# Fitting an antibody to a charged, helical face of a NIPSNAP protein

This site on a bacterial NIPSNAP family protein offers a mostly helical surface on which acidic and basic side chains lie close together. An antibody must pay for stripping water from these groups by supplying well-placed charges, hydrogen bonds and close packing. Nothing here is measured: the interfaces are predicted structures, and every change in binding is a computational model's assessment of them.

Target sequence: MITCVIEYDIDPFQIQEFTRYAQAWPTIIERCGGDLTGYYVPHEGATTHGLALINFPSLAAYEQYRQALRQDPDAQKNIEFSRQTRCIRKECRSFLRRV

Starting antibody Fv: VH: DVQLQESGPSLVKPSQTLSLTCSVTGDSISRGLWSWIRKFPGNRLEYMGYVNINGRTRYNPSLKSRISITRDTSKNQYYLDLNSVTTEDTATYYCANDPRGYWGQGTLVTVSA VL: DIVLTQSPATLSVTPGNSVSLSCRASQSIYVALHWYQQKSHESPRLLIKYADDLLSGIPSRFRGRGRGTRFRLSINSVETEDFGMYFCQQTAQRISTFGGGTKLEIK

Folding the sequences together gives this model.
């Protein structure tokens, strides 16, 4: 089992837009094969840091998940929303193994 | 076009297992999210659970110990088993696909001695 | 669980008039609310996704609005085929819930 860790640098003037973006993902991720641990927006401390943790049984399952997202209309609409609002300044993905 | 069709018994006795089949045509059940939903007398809808692309299931906590959803991708079918039924399980049962909003016609299952 | 409360339970209307149906969530679901129509002896039909996104093939007289905990479905100039039950559904949780429904009937 692996975890896809997504770290976001969020535009501080677009936190509400990022929150909308994040809140659209849980159902979409689940139906496309991801096991979402959580999607997190800033609360206290670092005011522009977001985090998402999504589990997969393998990298092959992650690639199937990416293919399903490309074909999912709600996923594509949400991605377009993030592009139009520019709420995400930077996004980094890491693939980690739990010990 | 995607079509879903429920099949199974219309009458089940209390304490038995209710078993239903959803047959899907027009798309593969190896993609998306495939659900069971029931409508009680009086028009109350209850989401029972689903199976997703990876074969993962999630169940309504109110049904957790009694419900099982399985699939056979080679037959393009998925299944509902509900154990230890009572008359309160009398409902119209629907299979459904998310996100496209396709539902089967529904099948009435009556639980009666 | 997130409870959805629909009001009114029954709404009587003369065709040609406009109506608005309410769905209230017990906690914020942002825009993760969907509207269904169900006519007698038919399966539910999805009308609107994510509060205001009208599905292809659904007449433009249907409109959704809302965010957070308060949502409305409007039907401008109700037609005779619009009578039936209307349900809201939330998908903010993995296991969704439905409202109790509003019956739209001829006055």
């Amino acid at each position: 089992m692996i975890t896809c860790v997504i770290e976001y640098d969020i535009d501080p003037f677009q936190i509400q837009e990022f929150t909308r973006y994040a809140q659209a993902w849980p159902t979409i991720i689940e139906r496309c094969g991801g096991d979402l641990t959580g999607y997190y927006v800033p609360h206290e401390g670092a005011t522009t840091h977001g985090l998402a943790l999504i589990n997969f049984p393998s990298l092959a399952a992650y690639e199937q998940y990416r293919q399903a997202l490309r074909q999912d209309p709600d996923a594509q609409k949400n991605i377009e929303f993030s592009r139009q609002t520019r709420c995400i300044r930077k996004e980094c993905r890491s693939f980690l193994r739990r010990v | 076009d995607v079509q879903l069709q429920e099949s199974g018994p219309s009458l089940v006795k209390p304490s038995q297992t209710l078993s239903l089949t959803c047959s899907v045509t027009g798309d593969s059940i190896s993609r998306g999210l495939w659900s069971w939903i029931r409508k009680f007398p009086g028009n109350r809808l209850e989401y029972m659970g689903y199976v997703n692309i990876n074969g993962r299931t999630r169940y309504n906590p109110s049904l957790k110990s009694r419900i099982s959803i399985t699939r056979d991708t080679s037959k393009n079918q998925y299944y509902l088993d509900l154990n230890s039924v009572t008359t309160e399980d009398t409902a119209t049962y629907y299979c459904a696909n998310d996100p496209r909003g396709y539902w089967g016609q529904g099948t009435l299952v009556t639980v009666s001695a | 669980d997130i409870v959805l409360t629909q009001s009114p339970a029954t709404l009587s209307v003369t065709p040609g008039n406009s109506v608005s149906l309410s769905c209230r969530a017990s906690q914020s679901i942002y825009v993760a609310l969907h509207w269904y129509q169900q006519k007698s002896h038919e399966s539910p039909r999805l009308l609107i996704k994510y509060a205001d996104d009208l599905l292809s093939g659904i007449p433009s007289r249907f409109r959704g609005r809302g965010r957070g905990t308060r949502f409305r479905l409007s039907i401008n100039s109700v037609e005779t085929e619009d009578f039936g039950m209307y349900f809201c559904q939330q998908t903010a949780q993995r296991i969704s819930t439905f409202g109790g429904g509003t019956k739209l009937e001829i006055k």

Numbering runs sequentially along each chain. Antibody residues are labelled heavy-chain or light-chain, and unlabelled residues belong to the target. Each mutant is compared with the parent, the best design so far.

Initially, heavy-chain R56 and R58 and light-chain R94 form salt bridges with the target's acidic E30 and D35, while heavy-chain D98 pairs with R31. Light-chain Y30 rests against R20 and Q23, and light-chain K49 and D53 pair with D74 and K77, respectively.

## 1. The CDR3 loops

With heavy-chain P99→G + light-chain T91→V, predicted affinity falls sharply. In the parent, the proline packs against R31 and the threonine's backbone hydrogen-bonds to T27. The mutant has no reliable modelled pose, so contacts cannot explain the loss.

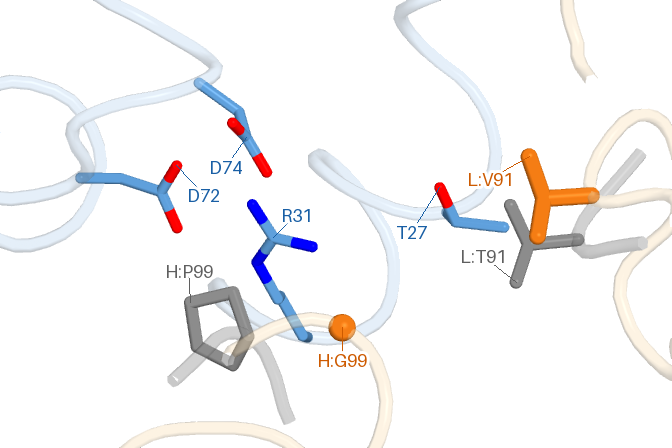
Heavy-chain P99→G + light-chain T91→V near target T27, R31, D72 and D74, with old side chains gray, new ones orange and target residues blue. Only one of the repeated predictions is pictured each time, with dashes for its possible hydrogen bonds; the description keeps to bonds found in a majority of the models.

## 2. Charges in three loops

Heavy-chain R31→L + P99→E, together with light-chain T91→N + R94→N, has a strongly negative predicted effect. The model cannot place this mutant convincingly. Removing the light-chain arginine that paired with E30 and D35 may matter, but the other replacements could contribute too.

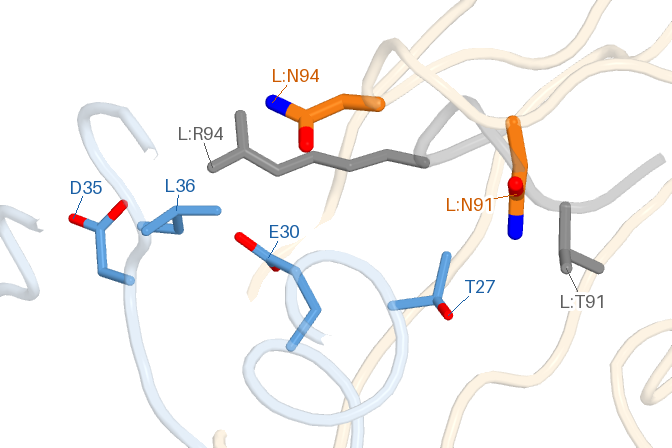
Light-chain R94→N + T91→N near target T27, E30, D35 and L36.

## 3. CDR-H2 and the CDR3 loops

Heavy-chain N54→Y + P99→G with light-chain R94→K is inferior by the score. The tyrosine reaches P57 and A61, and the lysine preserves the salt bridges while packing on E30 and L36. However, the glycine only grazes R31, and backbone hydrogen bonds to E30 and G33 disappear. Those losses may outweigh the gains.

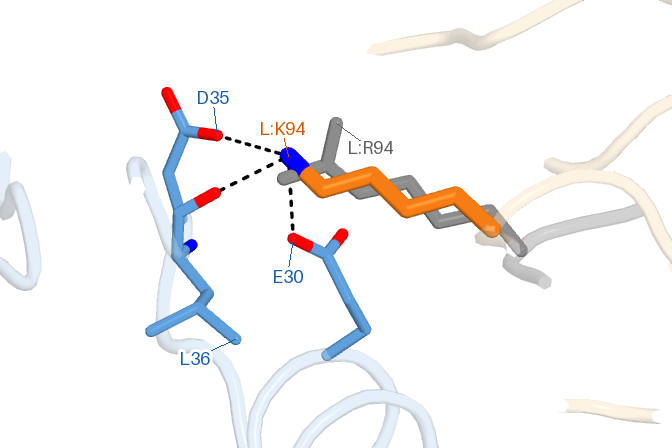
Light-chain R94→K beside target E30, D35 and L36.

## 4. CDR-L1 and CDR-L3

Light-chain Y30→S + A32→V + R94→K + S96→P raises predicted affinity greatly, and this mutant becomes the parent. Where tyrosine merely packed, serine hydrogen-bonds to Q23 through both side chain and backbone, and the backbone of light-chain S28 joins in. Valine adds packing on Q23 and A24, lysine retains the salt bridges, and proline brushes T27. A closer fit of CDR-L1 to the helix is a plausible explanation, though no replacement is isolated.

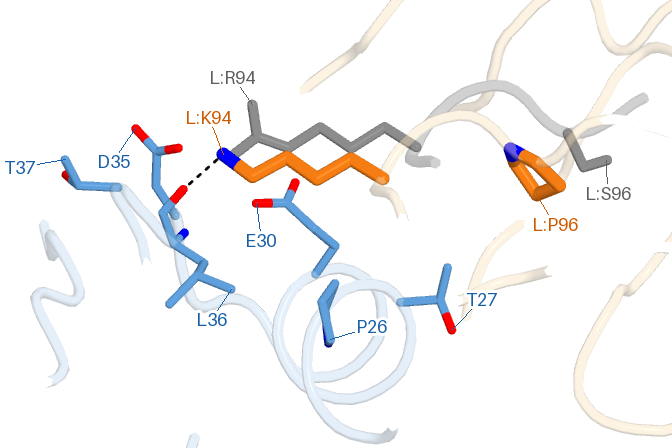
Light-chain R94→K + S96→P near target P26, T27, E30, D35, L36 and T37.

## 5. Opposite the target's arginines

For heavy-chain P99→G + light-chain V31→D, the predicted effect is strongly positive, and both are carried forward. Aspartate keeps valine's packing against R20 and adds a salt bridge, a natural match for an exposed arginine. Glycine gives up most contact with R31, while heavy-chain L33 gains packing on E30. The charge pair is the likelier benefit, since this glycine also appeared in two inferior mutants.

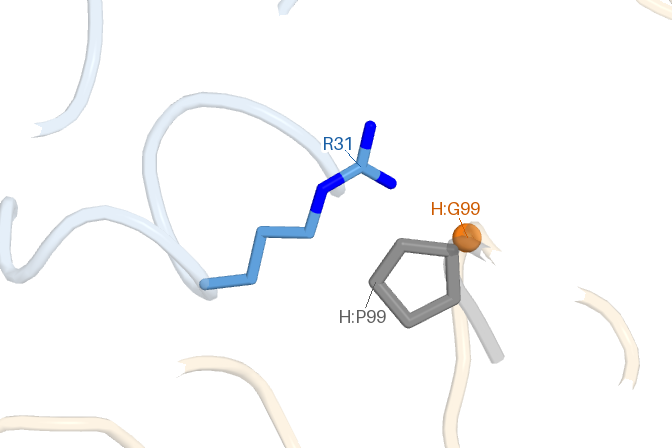
Heavy-chain P99→G beside target R31.

## 6. Two aliphatic replacements

Heavy-chain I53→A + light-chain T91→V leaves predicted affinity about level, so the parent stays. Packing on C32 and T27 fades to glancing contact, and heavy-chain R56 loses its salt bridge to E30, while heavy-chain N54 gains packing on G33. Neither original side chain appears essential here.

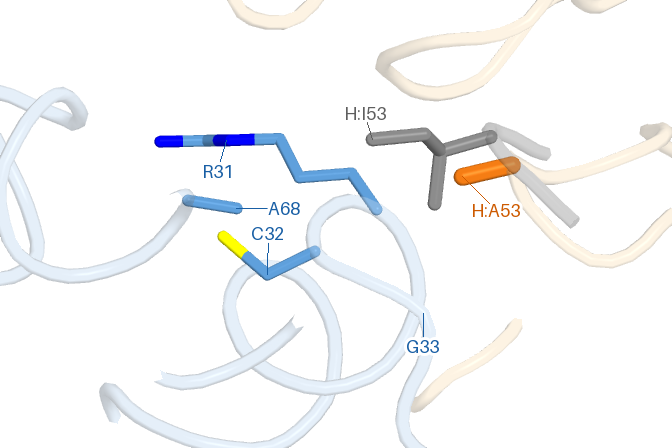
Heavy-chain I53→A near target R31, C32, G33 and A68.

## 7. Polar contacts on both chains

Predicted affinity drops steeply with heavy-chain N52→D and light-chain S30→N + K94→T + P96→F. No dependable pose emerges. The replacements affect the parent's hydrogen-bond partners for E30, Q23 and L36, and add negative charge near E30, so several causes are possible.

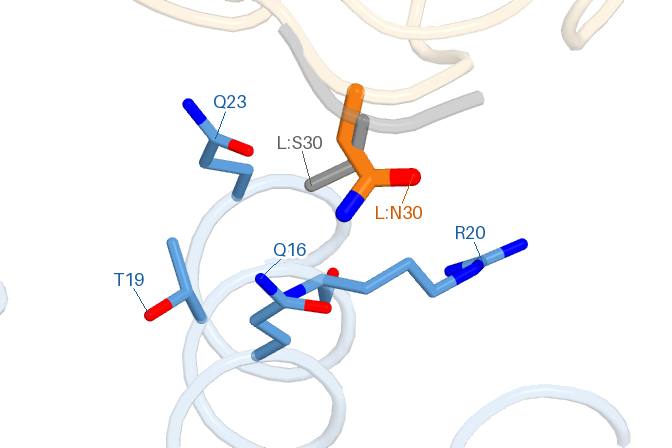
Light-chain S30→N near target Q16, T19, R20 and Q23.

## 8. Glycine and two larger side chains

Heavy-chain N52→G with light-chain S30→Y + K94→R is far inferior by the score. Glycine loses the hydrogen bond to E30's backbone. Tyrosine lies against Q16 and R20 without serine's bonds to Q23, and arginine still bonds to L36's backbone but no longer packs against that residue. The added bulk apparently fails to repay the lost polar contacts.

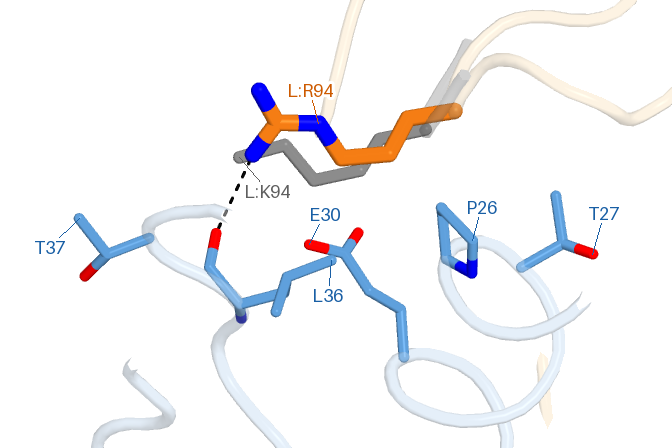
Light-chain K94→R near target P26, T27, E30, L36 and T37.

## 9. CDR-H2 and CDR-L1

Combining heavy-chain N52→I with light-chain S30→Y + V32→T gives a large fall in predicted affinity. Isoleucine trades a hydrogen bond for packing on E30 and R31. Light-chain positions 28 and 30 lose their bonds to Q23, and threonine loses valine's packing on A24. This suggests a loosened grip on the helix.

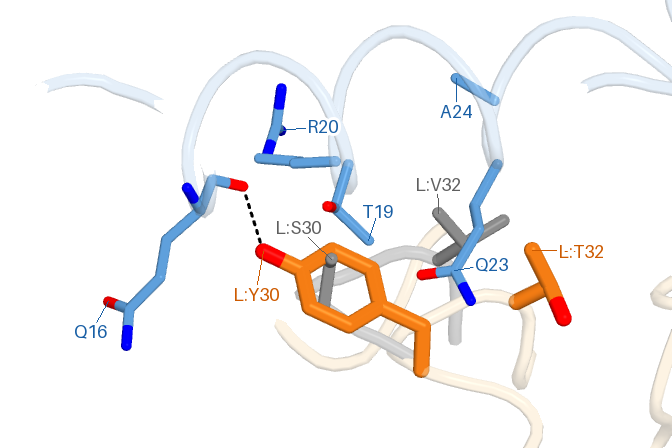
Light-chain S30→Y + V32→T near target Q16, T19, R20, Q23 and A24.

## 10. A charge and a hydroxyl

The predicted effect of heavy-chain D98→N + light-chain Y50→F is essentially neutral, and neither is kept. In this parent the aspartate has only fleeting contact with R31, leaving little for asparagine to lose. Phenylalanine packs on D74 as tyrosine did, suggesting that the ring matters more than its hydroxyl.

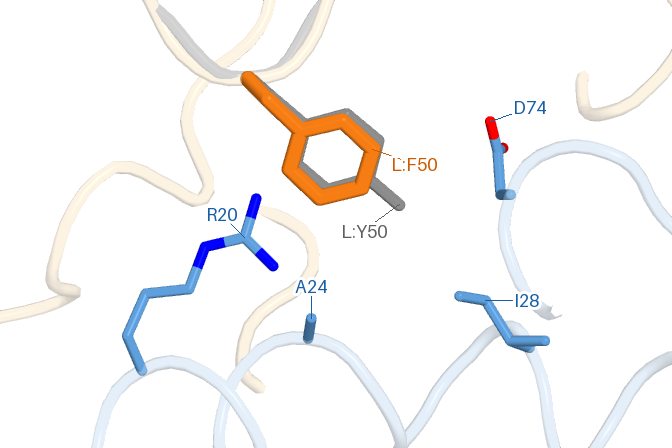
Light-chain Y50→F near target R20, A24, I28 and D74.

## 11. Tryptophan in CDR-L1

With heavy-chain I53→S and light-chain S30→W + V32→N, the design is much inferior by the score. Serine gives up firm packing on C32. Tryptophan lies against Q16 and R20 without bonding to Q23, while asparagine packs only on A24. Light-chain D31 also loses packing on R20, consistent with a large ring disturbing the loop's fit.

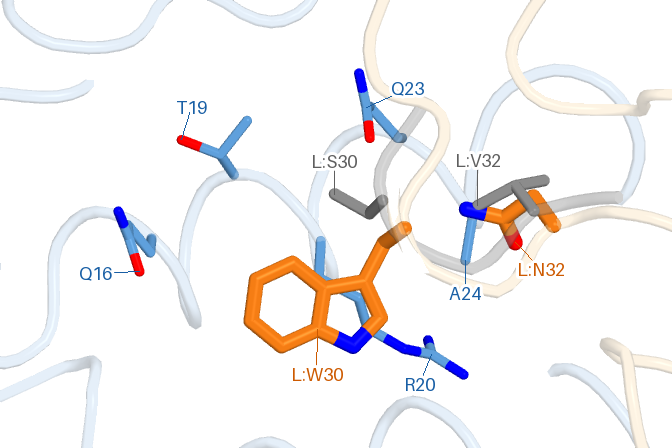
Light-chain S30→W + V32→N near target Q16, T19, R20, Q23 and A24.

## 12. Arginine in CDR-H2

Heavy-chain Y50→R with light-chain V32→S + P96→L lowers predicted affinity drastically. The parent's tyrosine packs on and hydrogen-bonds to E30, while valine and proline contact the same helix. Arginine might seem a good partner for glutamate, but no credible pose is found, leaving the cause unresolved.

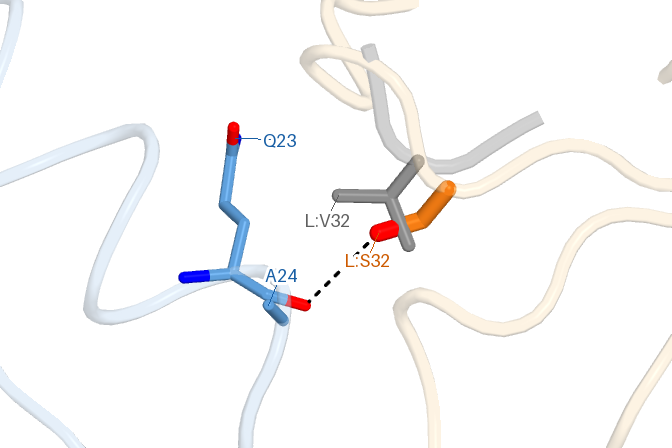
Light-chain V32→S beside target Q23 and A24.

## 13. Conservative replacements in CDR-L1

Light-chain I29→L + S30→T has a negative predicted effect. Leucine grazes Q23 just as isoleucine did, and threonine keeps serine's hydrogen bonds while adding packing on T19. These contacts do not explain the decline.

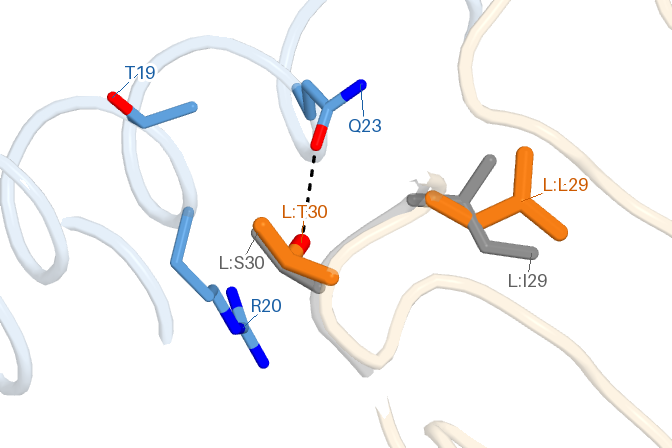
Light-chain S30→T + I29→L near target T19, R20 and Q23.

## 14. Three light-chain positions

Predicted affinity falls a long way with light-chain D31→V + T91→V + K94→R. The first valine packs on R20 but cannot form a salt bridge. The second exchanges packing on T27 for a backbone hydrogen bond, and arginine loses lysine's packing on E30 and L36. The result supports a role for the charge pair without isolating it.

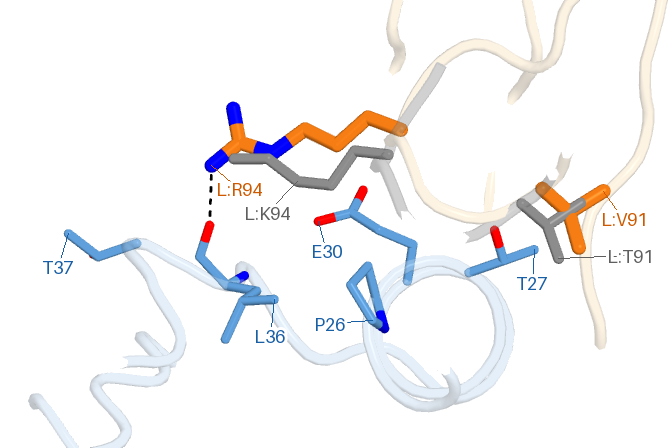
Light-chain K94→R + T91→V near target P26, T27, E30, L36 and T37.

## 15. Three heavy-chain positions

Heavy-chain N52→A + N54→Y + R100→P is superior by the score and becomes the parent. The asparagines' bonds to the backbone of E30 and G33 are lost, but tyrosine packs on P57 and A61 and hydrogen-bonds to Q64. Position 100 makes no lasting contact before or after. The ring's reach may explain the gain, although its presence in inferior mutant 3 suggests that context matters.

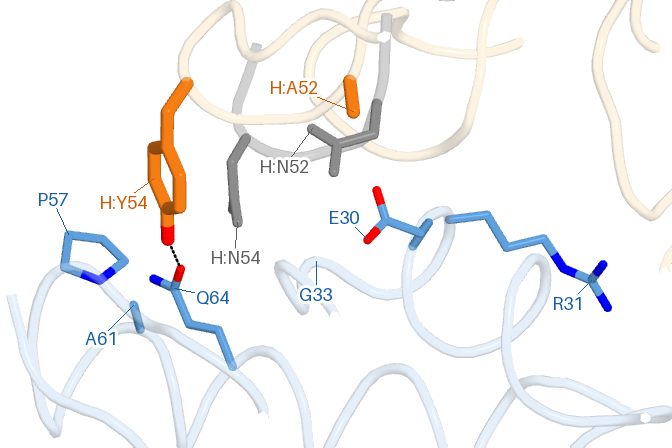
Heavy-chain N54→Y + N52→A near target E30, R31, G33, P57, A61 and Q64.

## 16. Arginine in CDR-L2

For heavy-chain I53→V with light-chain I29→F + Y50→R, the predicted effect is severely negative. Valine still packs on G33, and phenylalanine still only skims Q23. Arginine gives up the ring's packing on D74 and, despite a hydrogen bond to N78, sits close to positively charged R20. Repulsion probably contributes, as may the lost bond between light-chain S28 and Q23.

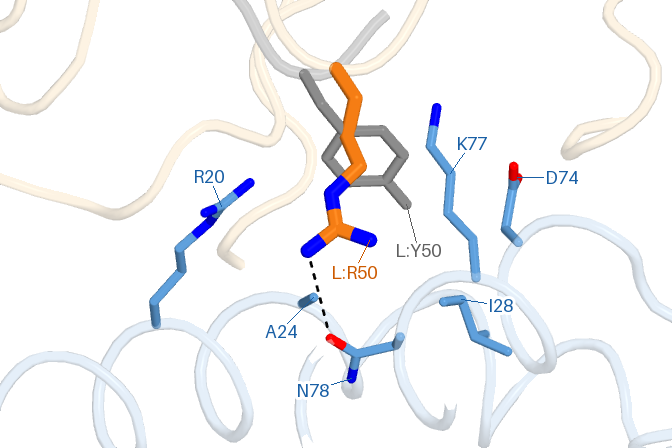
Light-chain Y50→R near target R20, A24, I28, D74, K77 and N78.

## 17. Acids and amides

Heavy-chain L33→D + R56→E with light-chain K49→N + Y50→N sends predicted affinity far down. The model finds no trustworthy pose. Two acids replace residues that contacted E30, inviting repulsion, while the asparagines remove the charge and ring that engaged D74.

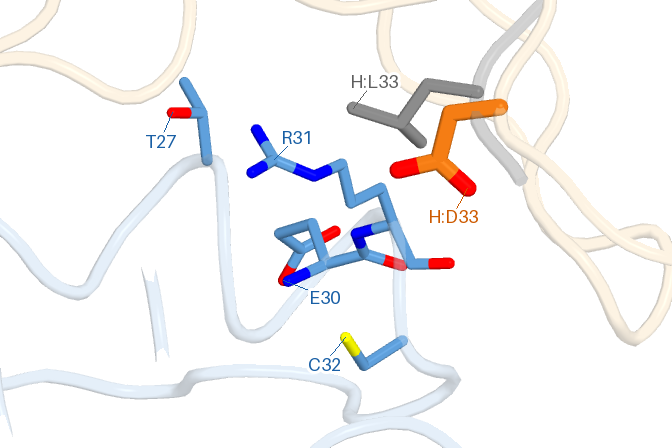
Heavy-chain L33→D, laid onto the earlier design's pose, near target T27, E30, R31 and C32.

## 18. Rings at two positions

Heavy-chain Y54→G with light-chain S30→Y + T91→V + K94→R is inferior by the score. Glycine abandons P57, A61 and Q64, the new tyrosine loses the bonds to Q23, and valine contacts T27 only lightly. Arginine adds packing on P26, evidently too little to compensate.

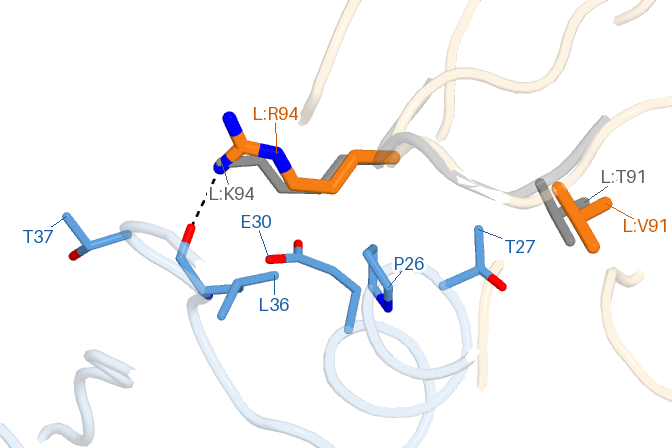
Light-chain K94→R + T91→V beside target P26, T27, E30, L36 and T37.

## The resulting antibody

Mutant 15 is the best overall, with a confidently modelled interface and predicted affinity far above the start. It carries heavy-chain N52→A + N54→Y + P99→G + R100→P and light-chain Y30→S + V31→D + A32→V + R94→K + S96→P.

Final sequence: VH: DVQLQESGPSLVKPSQTLSLTCSVTGDSISRGLWSWIRKFPGNRLEYMGYVAIYGRTRYNPSLKSRISITRDTSKNQYYLDLNSVTTEDTATYYCANDGPGYWGQGTLVTVSA VL: DIVLTQSPATLSVTPGNSVSLSCRASQSISDVLHWYQQKSHESPRLLIKYADDLLSGIPSRFRGRGRGTRFRLSINSVETEDFGMYFCQQTAQKIPTFGGGTKLEIK

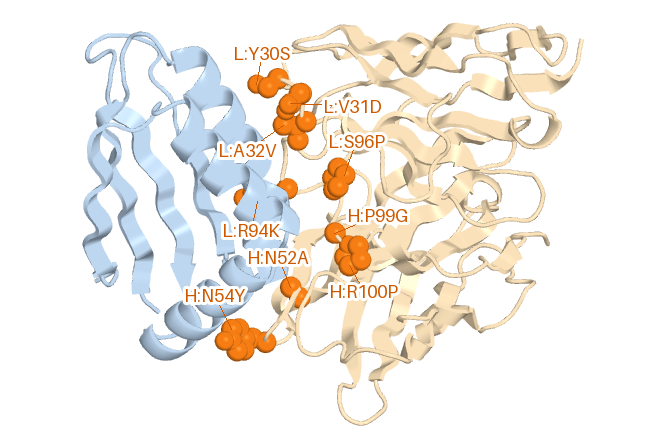
The final complex, with the target pale blue, the antibody pale orange and side chains that differ from the start as orange spheres.

## What this target wants

Because replacements came in groups, these preferences are inferences. Along the helix bearing R20, Q23 and A24, the predictions favor serine at light-chain position 30 for hydrogen bonding, an acid at 31 for a salt bridge, and valine at 32 for packing.

Around E30 and D35, they favor keeping heavy-chain R56 and R58 as positive partners, with heavy-chain L33 and Y50 packing on E30. Lysine suits light-chain position 94, lying against E30 and bonding to L36's backbone. Tyrosine at heavy-chain position 54, in the company of alanine at 52, extends the interface to P57, A61 and Q64. Near D74 and K77, the favored design keeps light-chain K49 and D53 and an aromatic ring at light-chain position 50.

The predictions argue against bulky rings at light-chain position 30, acids facing E30, and positive charge near R20. Extra packing alone is a poor guide, since several inferior mutants gain it while losing hydrogen bonds to Q23.